# Side-chain changes in a minibinder against a Rieske domain-containing protein

The binder covers two neighbouring surfaces of a Rieske domain-containing protein from Roseobacteraceae. One is an exposed strand edge beside a hydrophobic patch, met by the binder's N-terminal strand and the loop that follows. The other, met by two helices, centres on a tyrosine among small and acidic residues. All structures and outcomes here are computed predictions, not experimental results.

Target sequence: MFRVESQPAIAIYRVEDEFFATAATCTHMESCLTEGYLDDDVVECALHAATFCVRNGKAMSLPATVSLRTFDVQVKDGEVLLELPEDVEAPT

Starting minibinder, 66 residues: SRPMSIPESLLRQESAEEIIERVRRIFADPKSAELRAAGRRFLALLLKKNPDNPAVRRAVAEFDAQ

Predicted starting complex, target first:
Amino acid sequence: MFRVESQPAIAIYRVEDEFFATAATCTHMESCLTEGYLDDDVVECALHAATFCVRNGKAMSLPATVSLRTFDVQVKDGEVLLELPEDVEAPT
Amino acid sequence: SRPMSIPESLLRQESAEEIIERVRRIFADPKSAELRAAGRRFLALLLKKNPDNPAVRRAVAEFDAQ
């Protein structure tokens, strides 16, 4: 997992040869998902074991019920291209 | 906003040894039962994926002995 220091911060996940991106902050508690555990396409938050599908941001277990925002990712020529929406401030 | 580019090599999968070291650093706090439970849960997931890895088996045994 890789943390992009945008505002808000973004997490990038690798699942085999696929790449996905979500908001890096767990919607249940303010913790960084990149400090959690990625098992296949499911990320587990460190503090409360809340789980999310990284493909679509959907909350998969209680107590989490609010989905994560997702971001567009493409792979081209050995680079992962993250599309930053206008409301996201790029890293300084 | 602009497209952002990250080398694929920076997005490599974390090794079992790297996960063990993160558990030791972050989750093996003797003052917090919640952090110890989280650390043990991560080691259990790692063992499930790597049942024959000697470093993983040792890490679980060491964690449980504390």
């Amino acid at each position: 997992m890789f943390r992009v220091e945008s505002q808000p911060a973004i997490a990038i996940y690798r699942v085999e040869d696929e790449f996905f991106a979500t908001a890096a902050t767990c919607t249940h508690m303010e913790s960084c998902l990149t400090e959690g555990y990625l098992d296949d396409d499911v990320v587990e938050c460190a503090l409360h074991a809340a789980t999310f599908c990284v493909r679509n941001g959907k909350a998969m277990s209680l107590p989490a019920t609010v989905s994560l925002r997702t971001f567009d990712v493409q792979v081209k020529d050995g680079e992962v291209l993250l599309e930053l929406p206008e409301d996201v401030e790029a890293p300084t | 906003s602009r497209p952002m580019s990250i080398p694929e090599s920076l997005l490599r999968q974390e090794s079992a040894e790297e996960i063990i070291e993160r558990v030791r650093r972050i989750f093996a706090d003797p003052k917090s039962a919640e952090l110890r439970a989280a650390g043990r849960r991560f080691l259990a997931l790692l063992l499930k994926k790597n049942p024959d890895n000697p470093a993983v088996r040792r890490a679980v045994a060491e964690f449980d002995a504390q």

Each design is made from, and compared with, the best one so far, called the incumbent.

## Design 1: R12P and Q13P

In the binder's loop, Arg12 grazes target Arg14, while Gln13 has no lasting contact. Introduced into this binder, R12P and Q13P are a large improvement for predicted binding, and both are carried forward.

Target Arg14 now rests against binder Pro13, forms a salt bridge with binder Glu8 and hydrogen-bonds to the backbone of binder Leu11. Proline restricts the backbone, so the pair may hold the loop in a shape that fits.

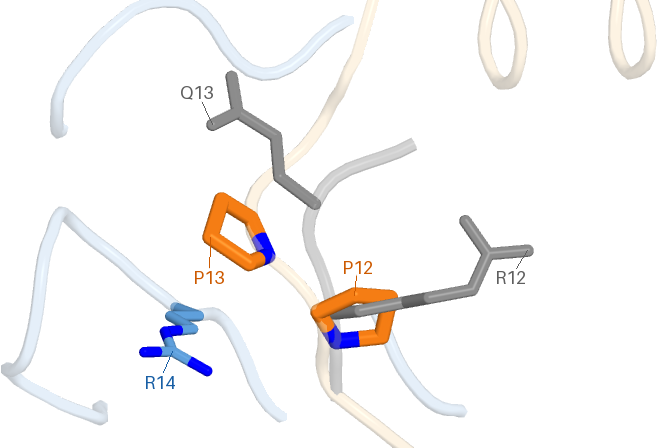
R12P and Q13P beside target Arg14, with old side chains gray, new ones orange and target residues blue. These views use one predicted model apiece and draw its polar contacts as dashes; the discussion ignores those that don't recur across predictions.

## Design 2: L11F and I19L

Binder Leu11 sits among target Met1, Phe2, Ile12, Phe19 and Val80, and Ile19 in the binder's first helix meets target Tyr37. Think of L11F with I19L as a large downgrade to predicted binding.

Both new residues keep most of these partners, but binder Ile6, Pro13 and Glu14 each lose packing. The bulkier ring may displace the surrounding loop.

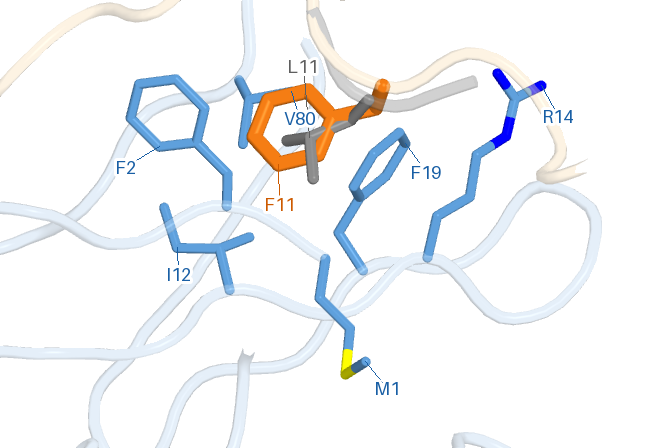
L11F among target Met1, Phe2, Ile12, Arg14, Phe19 and Val80.

## Design 3: S1Q and R41N

Binder Ser1 hydrogen-bonds to target Glu83. Arg41, in the binder's second helix, pairs with target Glu44 and bonds to the backbone of target Cys45 and Ala46. The predicted effect of S1Q and R41N on binding, judged against the incumbent, is a large reduction.

No reliable bound arrangement emerges. Asparagine lacks arginine's reach and charge, a plausible cause, although S1Q may contribute.

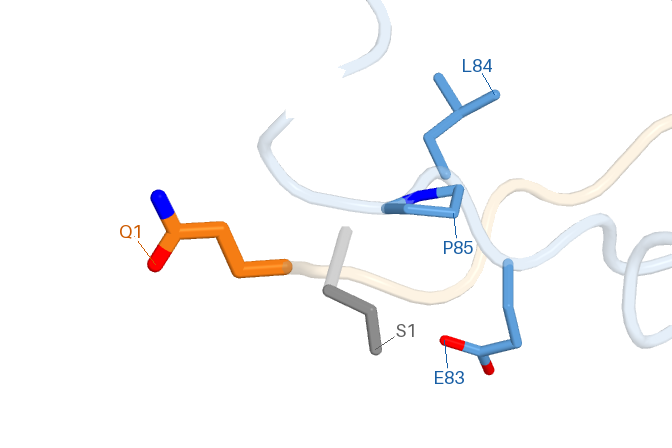
S1Q overlaid on the incumbent's pose, near target Glu83, Leu84 and Pro85.

## Design 4: F27R and L45V

On the binder's helices, Phe27 lies against target Glu35 and Ala46, and Leu45 against target Tyr37. As for F27R with L45V, the binder is predicted to end up binding worse.

Binder Val45 still reaches the tyrosine, but Arg27 finds no stable partner. Lost aromatic packing probably contributes.

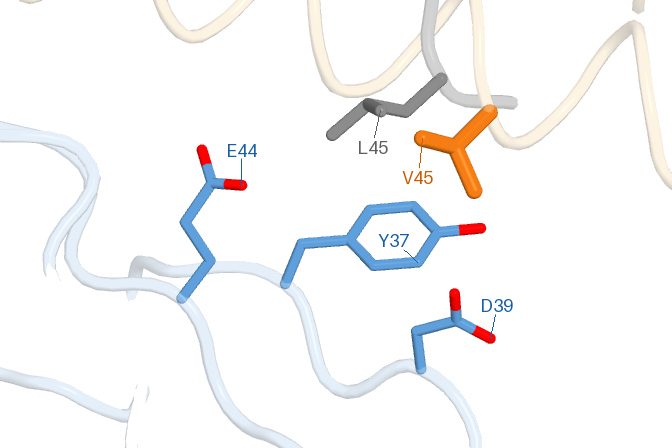
L45V beside target Tyr37, Asp39 and Glu44.

## Design 5: P12F and F42W

Binder Pro12 only brushes target Arg14, whereas Phe42 in the second helix covers target Gly36, Tyr37 and Ala46. Introduced together, P12F and F42W are a major setback for predicted binding.

Binder Trp42 keeps that packing and adds a hydrogen bond to target Glu44. Binder Phe12 stays peripheral, and Glu8 loses its salt bridge. A looser loop or an oversized ring could be responsible.

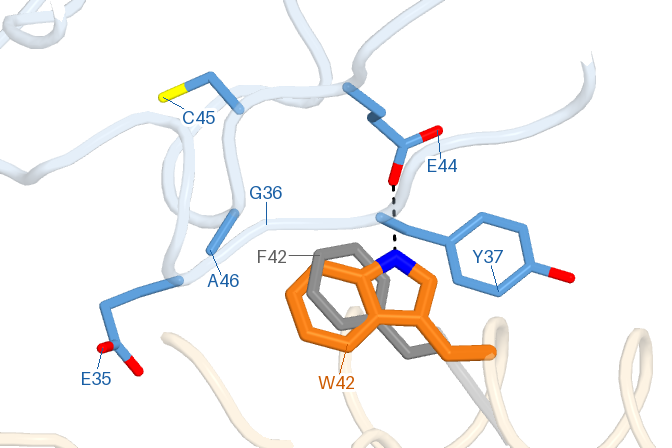
F42W with target Gly36, Tyr37, Glu44 and Ala46.

## Design 6: E8W and R22M

Binder Glu8 pairs with target Arg14 and contacts target Phe19 and Gly78. Arg22, in the binder's first helix, leans on target Glu35 and bonds to the backbone of target Gly36. E8W with R22M amounts to a steep downgrade to modelled binding.

Binder Trp8 packs broadly but lacks the salt bridge, and Met22 hardly reaches the target. The added nonpolar contact apparently cannot replace the polar links.

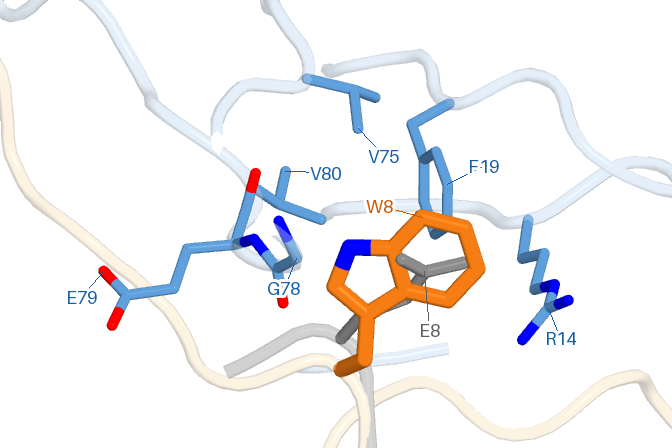
E8W among target Arg14, Phe19, Val75, Gly78 and Glu79.

## Design 7: E8L and R22Y

E8L and R22Y replace the same binder residues, the partners of target Arg14 and Gly36. Their expected effect on binding, relative to the incumbent, is a large reduction.

The binder cannot be placed with confidence. Both charges are again removed, which suggests that at least one of them matters.

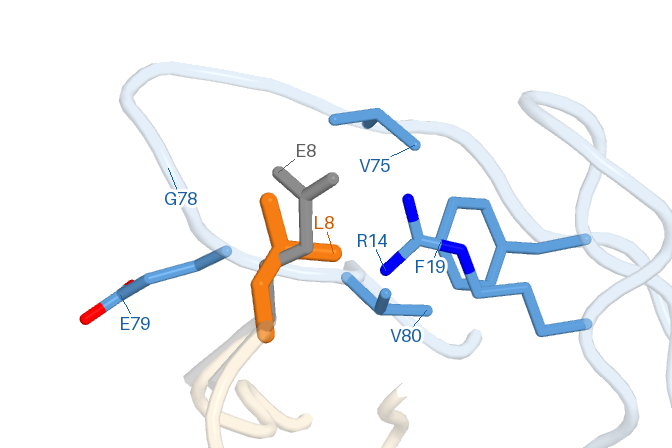
E8L near target Arg14, Phe19 and Gly78.

## Design 8: I6K and R22M

Ile6, in the binder's loop, rests on target Phe2 and Ile12, while binder Arg22 engages target Glu35 and Gly36. With I6K and R22M, the binder ends up with far worse predicted binding.

Its position on the target is uncertain. Lysine would bring a charge into the hydrophobic patch, and methionine cannot donate arginine's hydrogen bond, so either may be at fault.

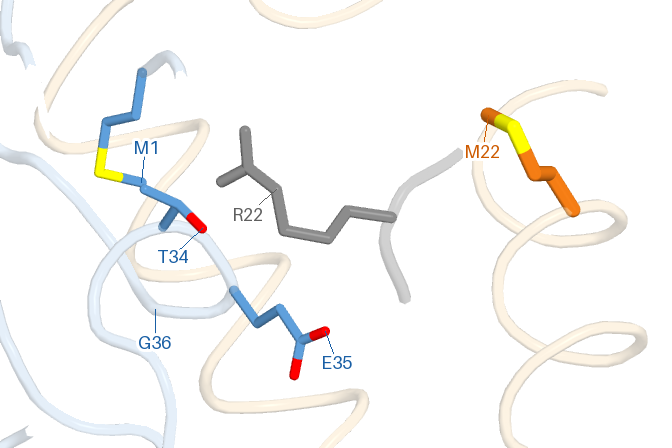
R22M overlaid on the incumbent's pose, near target Met1, Thr34, Glu35 and Gly36.

## Design 9: S5E and E8P

Ser5, in the binder's strand, hydrogen-bonds to target Glu79, and binder Glu8 links to target Arg14 and Gly78. Introduced into the incumbent, S5E and E8P are a setback for predicted binding.

Binder Glu5 lies close to the like charge of target Glu79, and binder Pro8 merely skims target Gly78. Repulsion and the missing salt bridge are both likely costs.

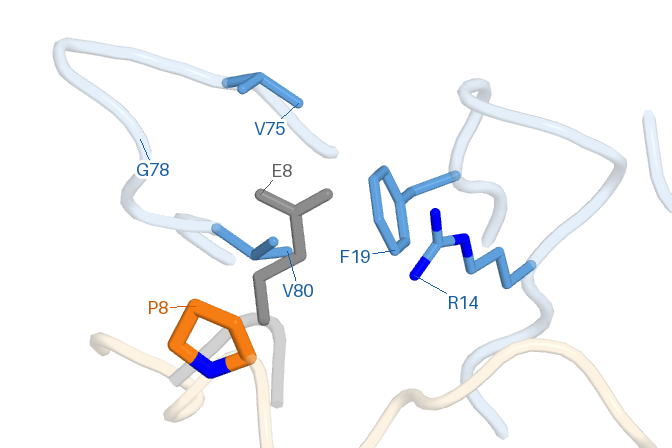
E8P near target Arg14, Phe19 and Gly78.

## Design 10: P7R and E34V

Pro7, in the binder's loop, lightly contacts target Gly78 and Glu79, and Glu34 in its second helix meets target Leu47. Think of P7R with E34V as a downgrade to computed binding.

Binder Val34 keeps its partner and Arg7 gains a backbone hydrogen bond with target Glu79, but binder Ile6, Leu10 and Leu11 each lose some packing. The proline may help position these hydrophobic residues.

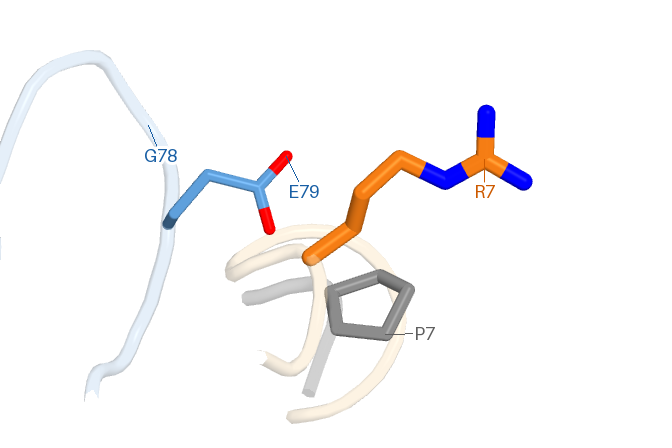
P7R beside target Gly78 and Glu79.

## Design 11: I19T and L45R

Binder Ile19 and Leu45 both lie against target Tyr37. The predicted effect of I19T and L45R on binding, judged against the incumbent, is neutral, and neither is kept.

Both replacements still touch the tyrosine, and binder Arg45 adds salt bridges to target Asp39 and Glu44. The new contacts do not explain the flat result, though reduced hydrophobic burial might offset them.

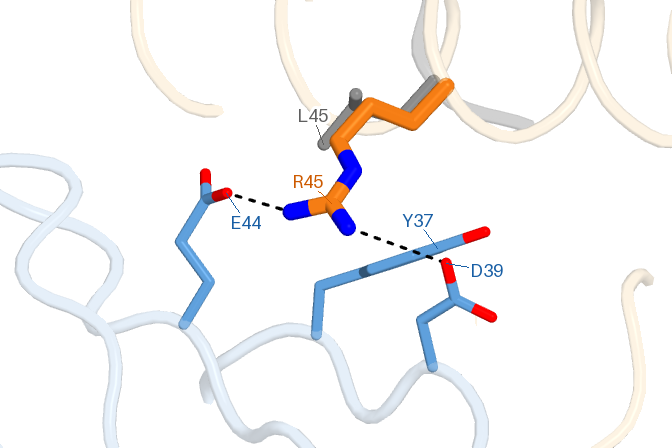
L45R with target Tyr37, Asp39 and Glu44.

## Design 12: L11D and F42M

Binder Leu11 occupies the patch around target Phe2, and binder Phe42 covers target Gly36, Tyr37 and Ala46. As for L11D with F42M, the binder is expected to bind far worse.

No dependable complex is predicted. Aspartate is costly to bury and methionine lacks a flat ring, so both parts of the interface may suffer.

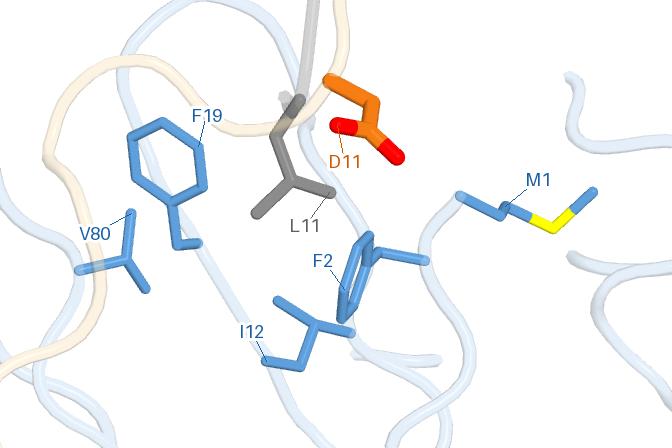
L11D overlaid on the incumbent's pose, among target Met1, Phe2, Ile12, Phe19 and Val80.

## Design 13: L10I and F42L

Leu10, in the binder's loop, touches target Phe2, while binder Phe42 sits by target Tyr37. Introduced as a pair, L10I and F42L are a severe setback for predicted binding.

The bound geometry is unresolved. Both changes preserve hydrophobicity, which suggests that shape matters at one or both positions.

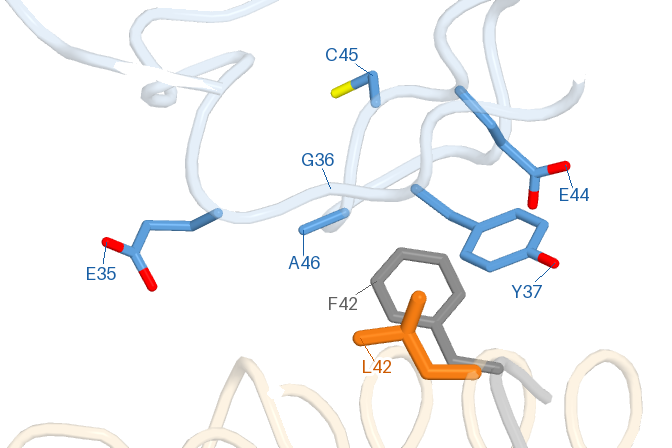
F42L near target Gly36, Tyr37 and Ala46.

## Design 14: S5P and L46E

Binder Ser5 bonds to target Glu79, and Leu46 in the binder's second helix only grazes target Tyr37. Think of S5P with L46E as an upgrade to predicted binding. Both changes join the incumbent.

Binder Glu46 now hydrogen-bonds with target Tyr37, while binder Pro5 sits lightly by target Val80 and Leu81. Binder Glu8 lets go of target Phe19 and Gly78 but retains its salt bridge. The gain may come from a polar partner for the tyrosine, a stiffer strand, or both.

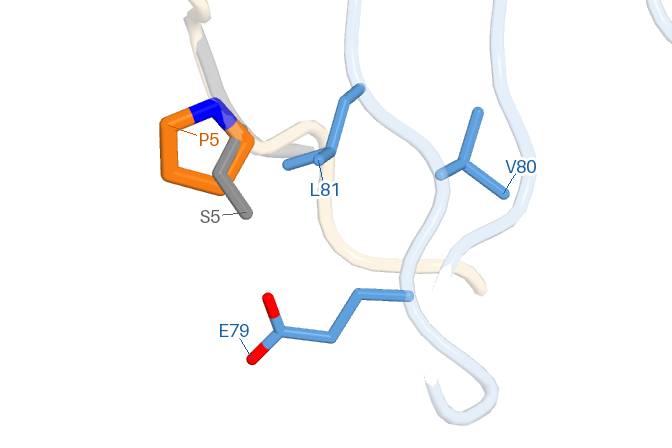
S5P beside target Glu79, Val80 and Leu81.

## Design 15: L35V and F42L

In the binder's second helix, Leu35 brushes target Leu47, and Phe42 contacts target Gly36, Tyr37, Glu44 and Ala46. The effect of L35V and F42L on modelled binding, judged against the new incumbent, is a large reduction.

The binder has no well-defined placement. Since Leu35 is peripheral and F42L also appears in design 13, loss of the ring is the likelier cause.

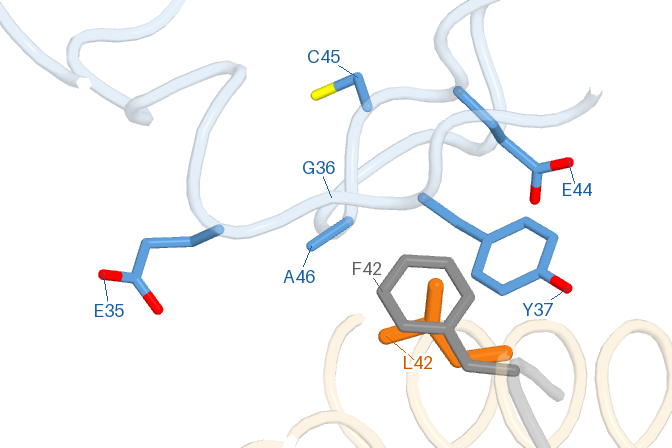
F42L among target Gly36, Tyr37, Glu44 and Ala46.

## Design 16: S1P and R2P

Binder Ser1 bonds to target Glu83, and Arg2 in the binder's strand bonds to the backbone of target Leu84, Pro85 and Val88. With S1P and R2P, the binder ends up with weaker predicted binding.

These hydrogen bonds disappear, as does the salt bridge from binder Glu8. Proline's side chain cannot hydrogen-bond, and within a chain it has no backbone NH, so the strand's end probably loosens.

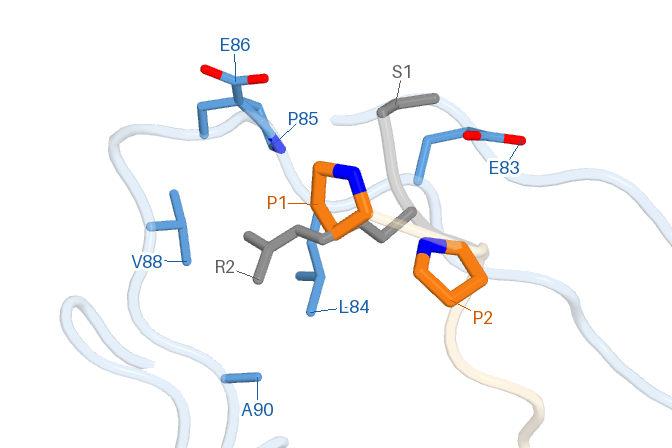
S1P and R2P near target Glu83, Leu84, Pro85 and Val88.

## Design 17: P3Y and R41L

Pro3, in the binder's strand, skims target Leu82 and Glu83, while binder Arg41 holds target Glu44, Cys45 and Ala46. Introduced into this binder, P3Y and R41L are a setback for predicted binding.

Binder Tyr3 packs along the target strand and hydrogen-bonds to target Asp72, but binder Leu41 scarcely reaches target Glu44. Losing arginine's polar network seems to outweigh the new contacts.

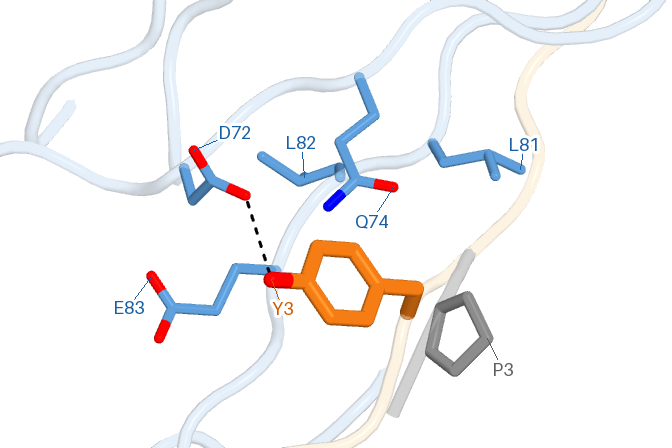
P3Y with target Asp72, Leu81, Leu82 and Glu83.

## Design 18: R2L and R41S

Binder Arg2 bonds to the backbone around target Pro85, and binder Arg41 to target Glu44 and its neighbours. As for R2L with R41S, the binder is predicted to bind far worse.

No trustworthy pose results. Neither replacement offers arginine's long reach for hydrogen bonding, so two separate anchors are probably weakened.

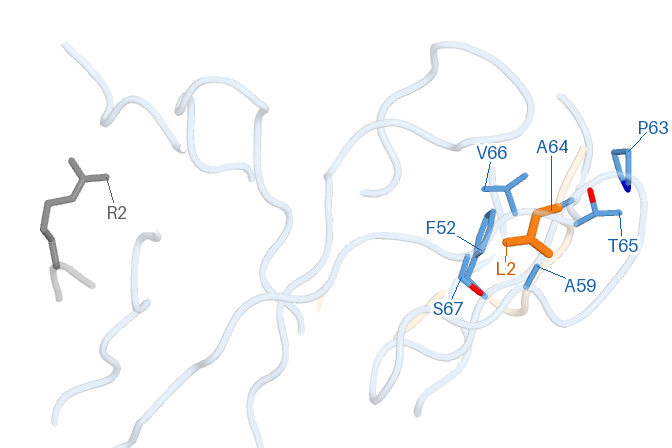
R2L overlaid on the incumbent's pose, with target Phe52, Ala59, Pro63 and Val66.

## What the predictions favor

The best design overall is design 14, which carries S5P, R12P, Q13P and L46E. Its interface is confidently modelled, and its predicted binding is far better than that of the start.

Final sequence: SRPMPIPESLLPPESAEEIIERVRRIFADPKSAELRAAGRRFLALELKKNPDNPAVRRAVAEFDAQ

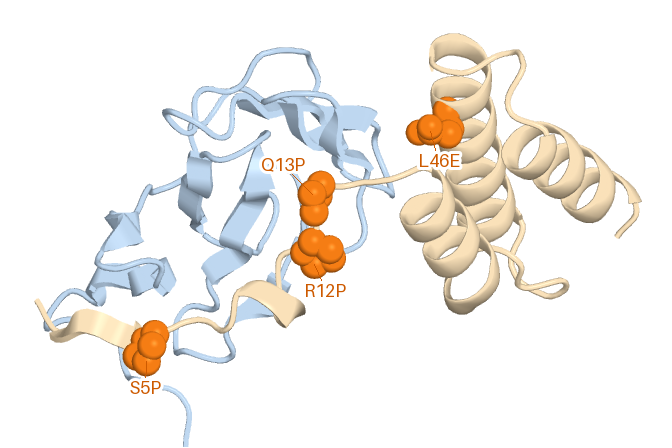
The final complex, with the target pale blue, the binder pale orange and side chains that differ from the start as orange spheres.

Because the changes come in pairs, preferences at single positions are inferences. Along the target's strand edge, the predictions favor backbone pairing through binder Arg2, Met4 and Ile6. The patch around target Phe2 suits aliphatic side chains at binder positions 6, 10 and 11. Target Arg14 is best served by binder Glu8 together with prolines at 12 and 13.

On the helices, the predictions favor binder Phe42 over target Gly36, Tyr37 and Ala46, with binder Phe27 packing nearby and arginines at 22 and 41 reaching the target backbone. Binder Glu46, introduced with Pro5, gives target Tyr37 a polar partner. Binder positions 19 and 45 appear more tolerant, accepting threonine and arginine together.

The predictions disfavor charge at binder positions 6 and 11, extra bulk at 11, an acid at 5, and replacement of Glu8, Arg22, Arg41 or Phe42. Proline appears useful where it can shape the chain at little cost in contacts, but is best avoided where it removes a polar anchor, as at binder positions 2 and 8.